The target is homogentisate 1,2-dioxygenase from Pseudomonas.

Target sequence: MQPARQDLPVVPGATYRDTIRIMQPVFVYRDITGIVGAPVVLQVPDHGLASDWPVWVRGAVGMPDLNREPFKQLPHRARRLSADSLEVNSQSAVGLRPSGGQLVYRPPVDLTDATAVLTIFSGADALFVLGEGAGLEVTAPGTIARTLTAAQTLLLAPGGMTYTFDLLFPGGVVTRYFTGAFT

Starting minibinder: DEEVEEILKKLKKQEDVELEHDIFHKGDKPYDYLSTVKNLKTGKWWAIFEDKKTKKKKLELID

In silico complex, binder last:
């Protein structure tokens, strides 16, 4: 797998913040047992998500706008209501009788024993590094908040810097998920 | 669309936006997915794509 290119829109001298979600390359499928409400609530017993997460719905009947095809269409931003239910707040079932379908998602990467490292380069030289507790924070499954302080973004003012974002796994395995420049 | 141009300006200045990069690999020909942004004024989330060839940006409303 090649790392994704992801240029970051940094303003030198201003704090930069974003959130990344890292997914496994596999799909999970779960049957939908109910679709109700406005906003829509999907009833999906034991869906397996521990947090809000991007999901697709396939094969629902009576509400075609709910169906989105993985790889071709954007997922819904589902809000986790419980172990058995998810909210899709962009959708309304008022006046409709939707049923059936499957929830589809890519599970979050397991961050339990992983170490996140973001390295910023000037040419071939490492300029500085972000780590957990120092600009990187795991905030939810598969989810990392990134912060560059105003002092750090000011260091980027001359231009020409790039970065890499890696997860270091047990057994010395290093996976590079992102590379990019600062724009 | 005027909201699209506003979002691109806000993103460039990091004003009134919340930025996410949700993506594993996403190959939507001819576009690459770049990021997801919340316009804090409207509360709406948008996906930002870029045409691989022309580098023109396209935004799609998510919710």

All structures and changes in binding described here were predicted by computation, not measured.

Histidine in place of the binder's Pro30, proline in place of Tyr33 and phenylalanine in place of Thr36 were together predicted to render it more potent at binding. Neither old loop residue had held a steady contact, whereas His30 lay against target Gln2 and Pro33 against target Ala4. Phe36, like the threonine, only grazed target Arg77. No swap could be credited alone, and all three entered the baseline, the best design so far.

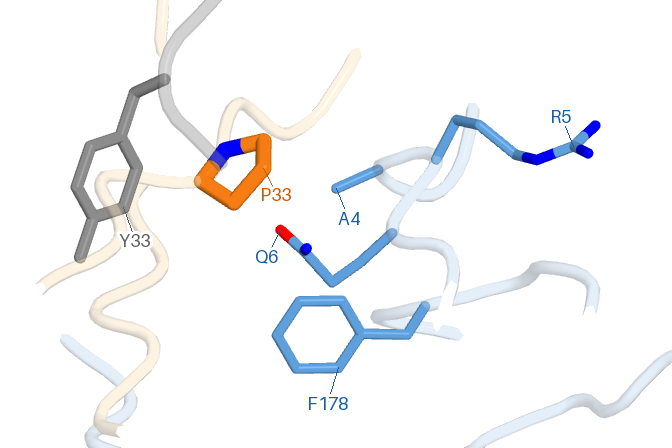
Proline in place of Tyr33 near target Ala4, Arg5, Gln6 and Phe178, with the old binder overlaid on the new pose (old side chain gray, new orange, target residues blue). These views use one predicted model apiece and draw its polar contacts as dashes; the discussion ignores those that don't recur across predictions.

What proline in place of Ser35 did to predicted binding was weaken it. The serine, in the binder's second strand, had hydrogen-bonded to target Gln6, which proline scarcely reached. Losing the hydroxyl probably mattered, and proline also tends to suit strands poorly. Ser35 stayed.

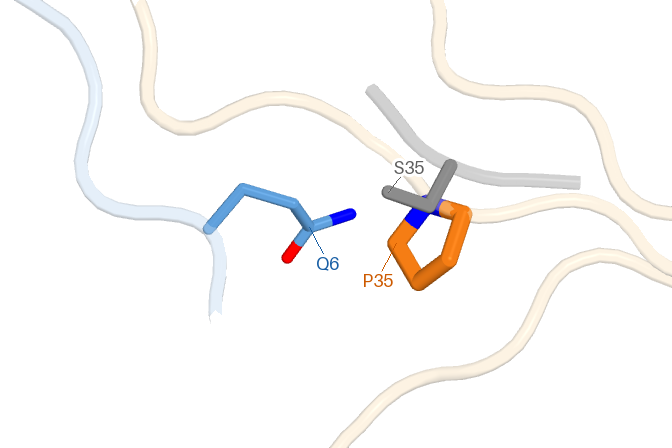
Proline in place of Ser35, beside target Gln6.

Alanine in place of Glu20 was a computed loss for binding. From the first strand, the glutamate had rested on target Thr19 and Arg21 and formed salt bridges with Arg21 and Arg77. Short, uncharged alanine hardly met any of them, suggesting that these arginines favor an acidic partner. The baseline kept Glu20.

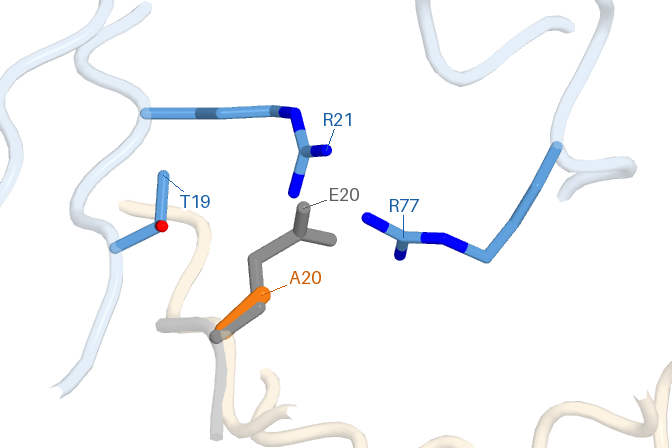
Alanine in place of Glu20, with target Thr19, Arg21 and Arg77.

Serine in place of Glu20, lysine in place of Ile23 and alanine in place of Asp63 rendered the binder far less potent in the prediction, and were discarded. This design could not be placed reliably on the target, so its contacts were unknown. Plausibly, it suffered both from losing Glu20's charge and from putting a charge where Ile23 had nestled among target Ala4, Ile22, Tyr177 and Phe178. Binder Asp63 had touched target Ser90.

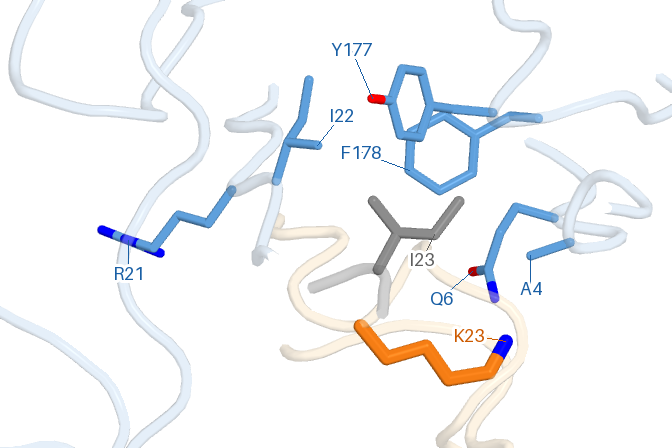
Lysine in place of Ile23, with target Ala4, Ile22, Tyr177 and Phe178.

Alanine in place of Leu34 strengthened modelled binding. The second-strand leucine had leaned on target Leu74, which alanine only brushed. Binder Phe36 now met Leu74, and binder Asp22 moved its salt bridge from target Arg21 to Arg77. The smaller side chain may have let its neighbors settle more favorably. Ala34 joined the baseline.

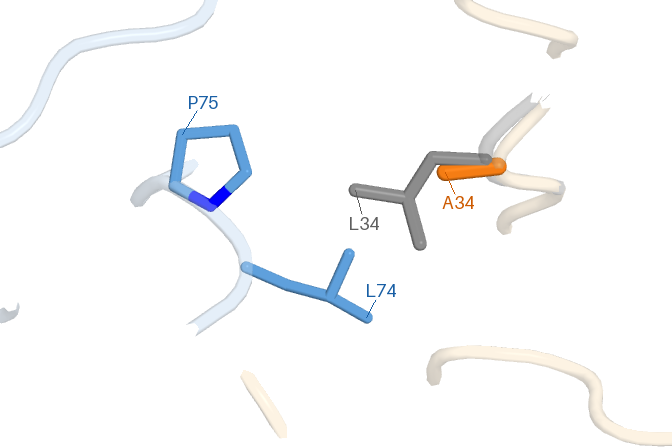
Alanine in place of Leu34, near target Leu74 and Pro75.

Isoleucine in place of Leu19 was predicted to be binding-neutral. This first-strand position kept its backbone hydrogen bond to target Thr19 and its contact with Asp18, but lost Pro9 and Tyr16 of the target. Those nonpolar contacts seemed dispensable here. The baseline was unchanged.

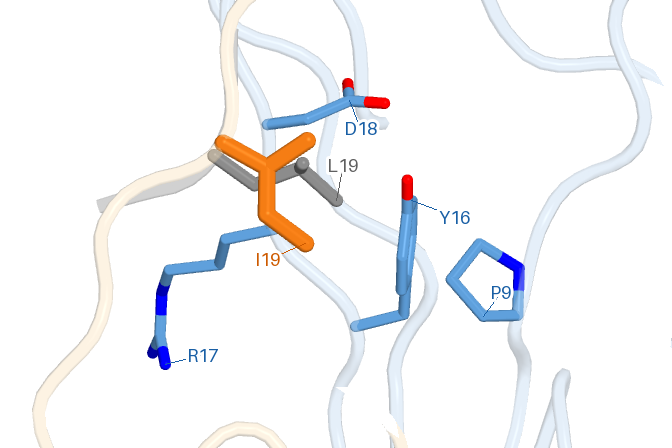
Isoleucine in place of Leu19, with target Pro9, Tyr16 and Asp18.

Glycine in place of Gln14, proline in place of His30 and glycine in place of Tyr31 were computed to render the binder less potent. All three lay in loops. Gln14's contacts with target Tyr16 and Arg17 vanished, position 30 nearly let go of target Gln2, and Gly31 retained little of the tyrosine's reach across target Met1 to Ala4, Thr175 and Tyr177. The design could not separate these effects and was dropped.

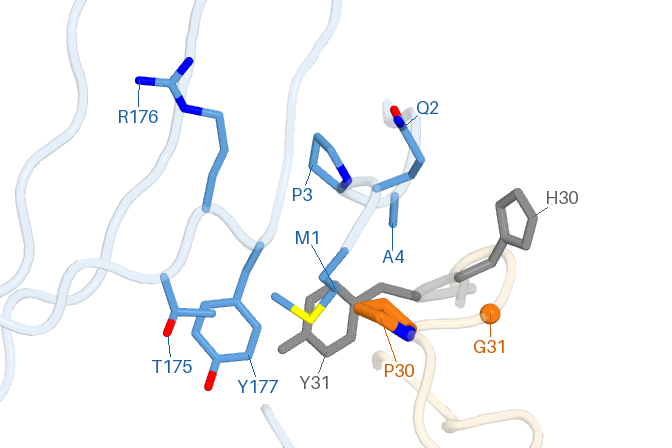
Glycine in place of Tyr31 and proline in place of His30, with target Met1 to Ala4 and Thr175 to Tyr177.

What glutamate in place of Asp22 did to predicted binding was weaken it greatly. The salt bridge to target Arg77 survived, but the longer side chain left target Met23 for Arg21 and Pro54. Elsewhere, binder Phe36 lost target Arg77, and binder Gly43 lost its hydrogen bond to target Asn89. With charge conserved, length was the likely problem at this first-strand position. Asp22 remained.

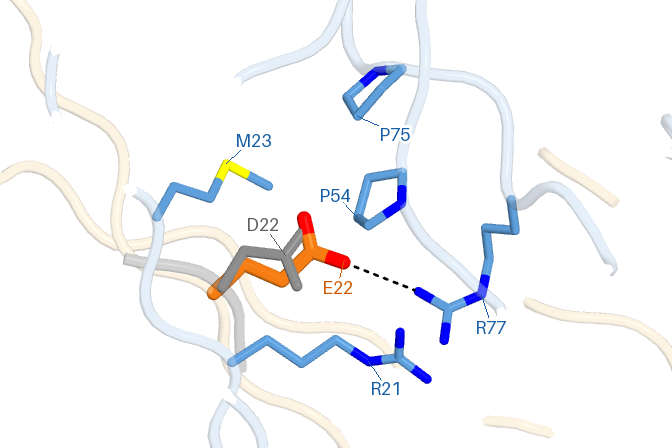
Glutamate in place of Asp22, among target Arg21, Met23, Pro54 and Arg77.

Glycine in place of Gln14, taken alone, was binding-neutral in the model. It gave up packing against target Tyr16 and a hydrogen bond to the Arg17 backbone, and merely skimmed target Val11. The earlier loss with this swap therefore probably involved the accompanying changes at binder positions 30 and 31. Gln14 was retained.

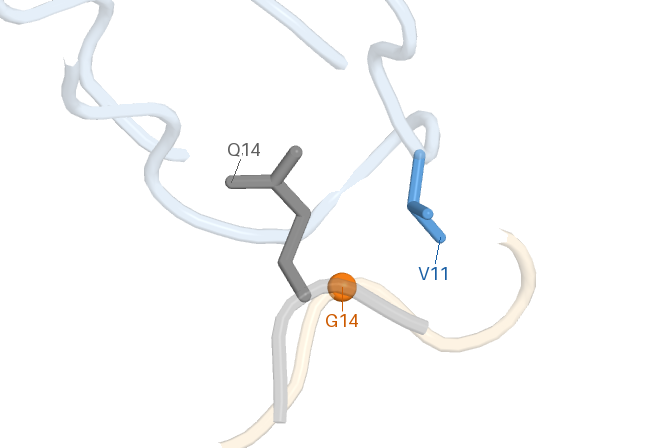
Glycine in place of Gln14 near target Val11, with the old binder overlaid on the new pose.

Threonine in place of Asp22, tyrosine in place of Lys29 and phenylalanine in place of Ile62 lowered the binder's expected potency. Thr22 lacked the salt bridge to target Arg77. In the loop, Tyr29 left target Gln2 for the stretch from Pro70 to Leu74. Phe62 added packing against target Pro75 and Arg77 but lost backbone hydrogen bonds to Arg68 and Ser90. The new packing perhaps failed to repay the lost polar bonds, and no swap was kept.

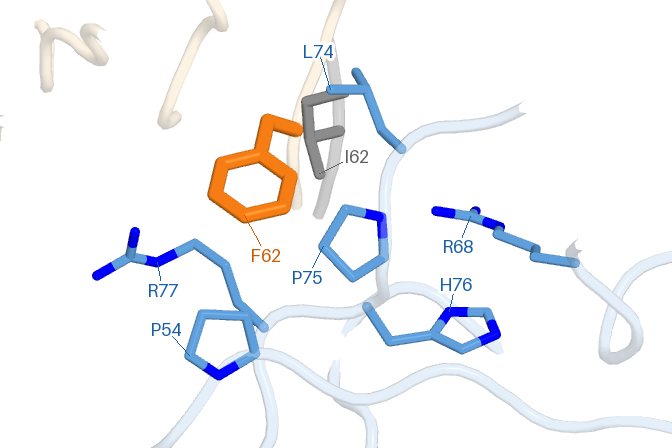
Phenylalanine in place of Ile62, with target Arg68, Leu74, Pro75 and Arg77.

Phenylalanine in place of Ser35 weakened computed binding. The ring reached target Pro9 but could not replace the hydrogen bond to target Gln6. Since proline had also lost that bond and fared worse, a small polar side chain seemed to suit this spot. Serine again stayed.

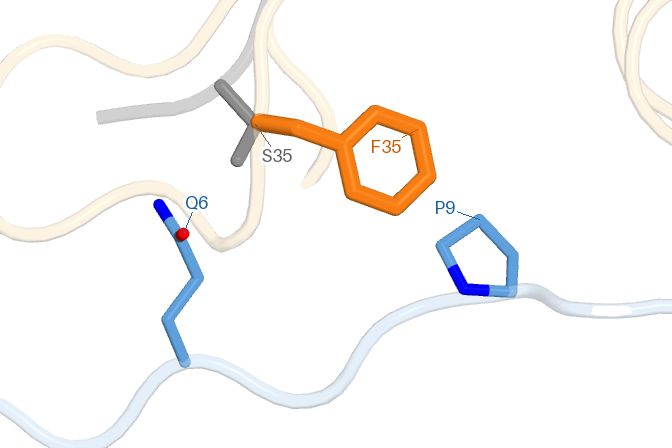
Phenylalanine in place of Ser35, with target Gln6 and Pro9.

Phenylalanine in place of Ile23 was neutral for predicted binding. Backbone hydrogen bonds to target Arg21 and Met23 persisted, as did packing against Ile20 and Phe178, while the ring traded target Ile22 and Tyr177 for Ala4 and Gln6. This largely nonpolar patch apparently accepted either hydrophobic shape. The baseline kept isoleucine.

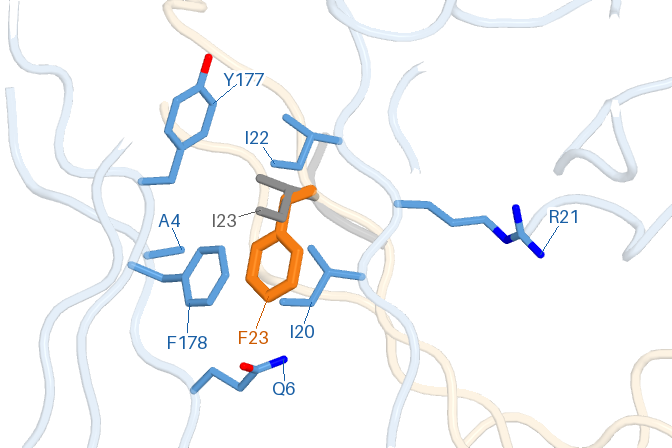
Phenylalanine in place of Ile23, among target Ala4, Gln6, Ile20, Ile22, Tyr177 and Phe178.

Proline in place of Tyr31 rendered the modelled binder neither more nor less potent. Binder residues 29 to 31 released the target's N-terminal segment: Pro31 and His30 now lay on target Leu74, and Lys29 bonded to the backbone of target Phe71. One set of loop contacts may have compensated for the other. The swap was not adopted.

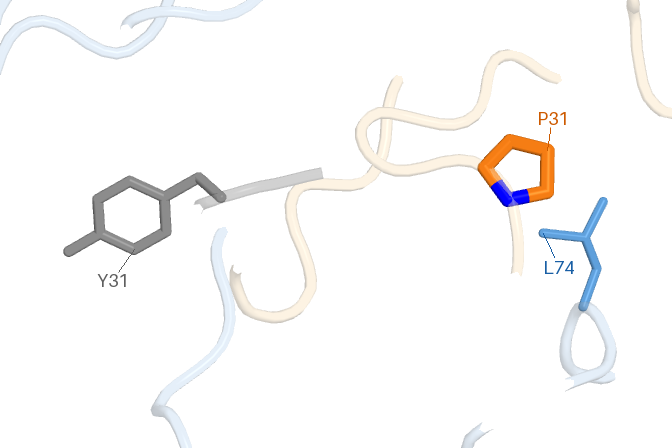
Proline in place of Tyr31, beside target Leu74.

What valine in place of Pro33, glutamine in place of Trp45 and methionine in place of Ala47 did to expected binding was weaken it sharply. Val33 largely lost target Ala4. In the third strand, Met47 gained packing against target Leu74, but Gln45 hardly reached target Arg77, where the tryptophan had rested. Aromatic rings pair well with arginine, so losing Trp45 was a plausible cause, though never isolated. The baseline stood.

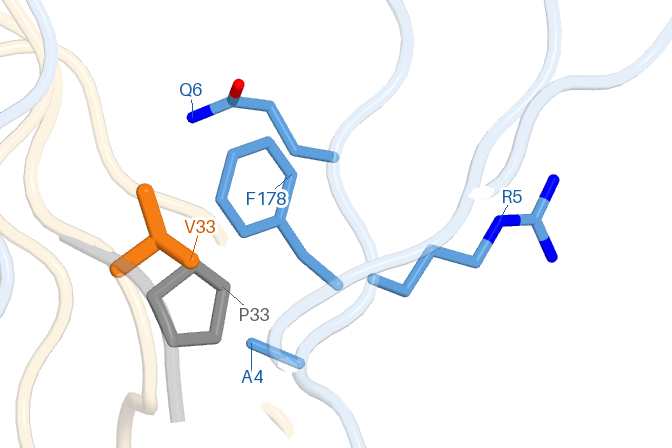
Valine in place of Pro33, with target Ala4, Arg5, Gln6 and Phe178.

Tyrosine in place of Asp32 was computed to be binding-neutral. Both loop residues made only glancing contact with target Ala4, so neither charge nor ring appeared to contribute much. Asp32 was left in place.

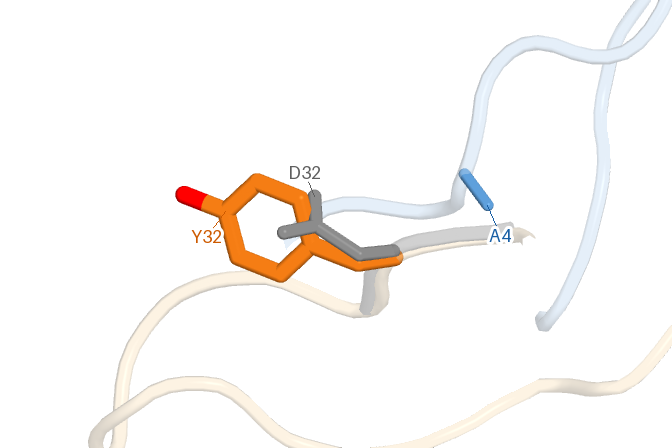
Tyrosine in place of Asp32, near target Ala4.

Valine in place of Tyr31 was predicted to render the binder more potent, and it entered the baseline. Valine only brushed target Ala4, giving up the tyrosine's broad packing and its backbone bond to target Gln2. Binder Asp28 now bonded to the Gln2 backbone, and binder Asp22 met target Pro54. Valine's own contacts did not explain the gain, though it may have favored a better loop arrangement.

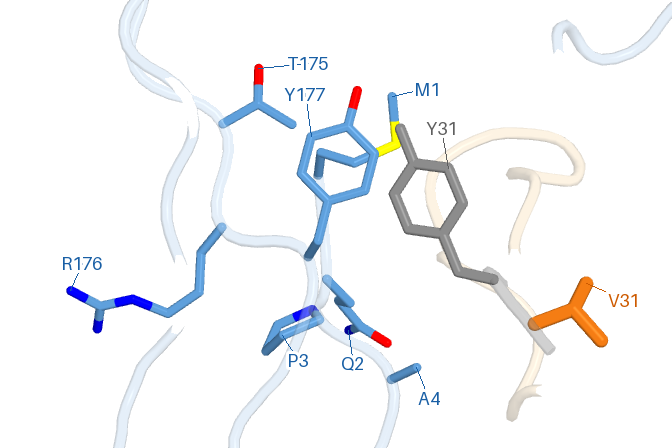
Valine in place of Tyr31, with target Met1 to Ala4 and Thr175 to Tyr177.

That design was the best overall. It carried His30, Val31, Pro33, Ala34 and Phe36, had a confidently modelled interface, and was predicted to bind far better than the start.

Final sequence: DEEVEEILKKLKKQEDVELEHDIFHKGDKHVDPASFVKNLKTGKWWAIFEDKKTKKKKLELID

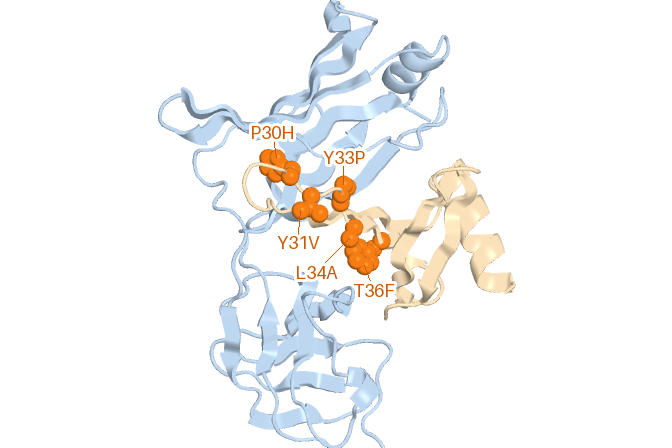
The whole final complex, with the target pale blue, the binder pale orange and side chains that differ from the start as orange spheres.

For this target, the predictions favored a binder strand, residues 19 to 23, paired with the backbone of target Thr19, Arg21 and Met23. Along it they favored glutamate at 20 facing target Arg21 and Arg77, a short aspartate at 22 near Arg77, and hydrophobic side chains at 19 and 23. Binder His21, never varied, hydrogen-bonded to target Gln6 and Asp18. Beyond the strand, they favored small residues at 34 and 35, with a hydroxyl at 35. The best design also set its aromatic Phe36, Trp45 and Phe49 against the target's Leu74 to Arg77 patch, and its Ile62 and Asp63 against target Arg68 and Ser90, though none of these was tested alone.

In the binder's loop, the favored combination was His30 and Pro33 on the target's N-terminal segment with a compact valine at 31. The changes to avoid were removing the charge at 20, lengthening the acid at 22, and putting proline or a bulky ring at 35. Less certainly, because the swaps came in groups, the predictions also argued against a charge at 23 and against giving up the tryptophan at 45.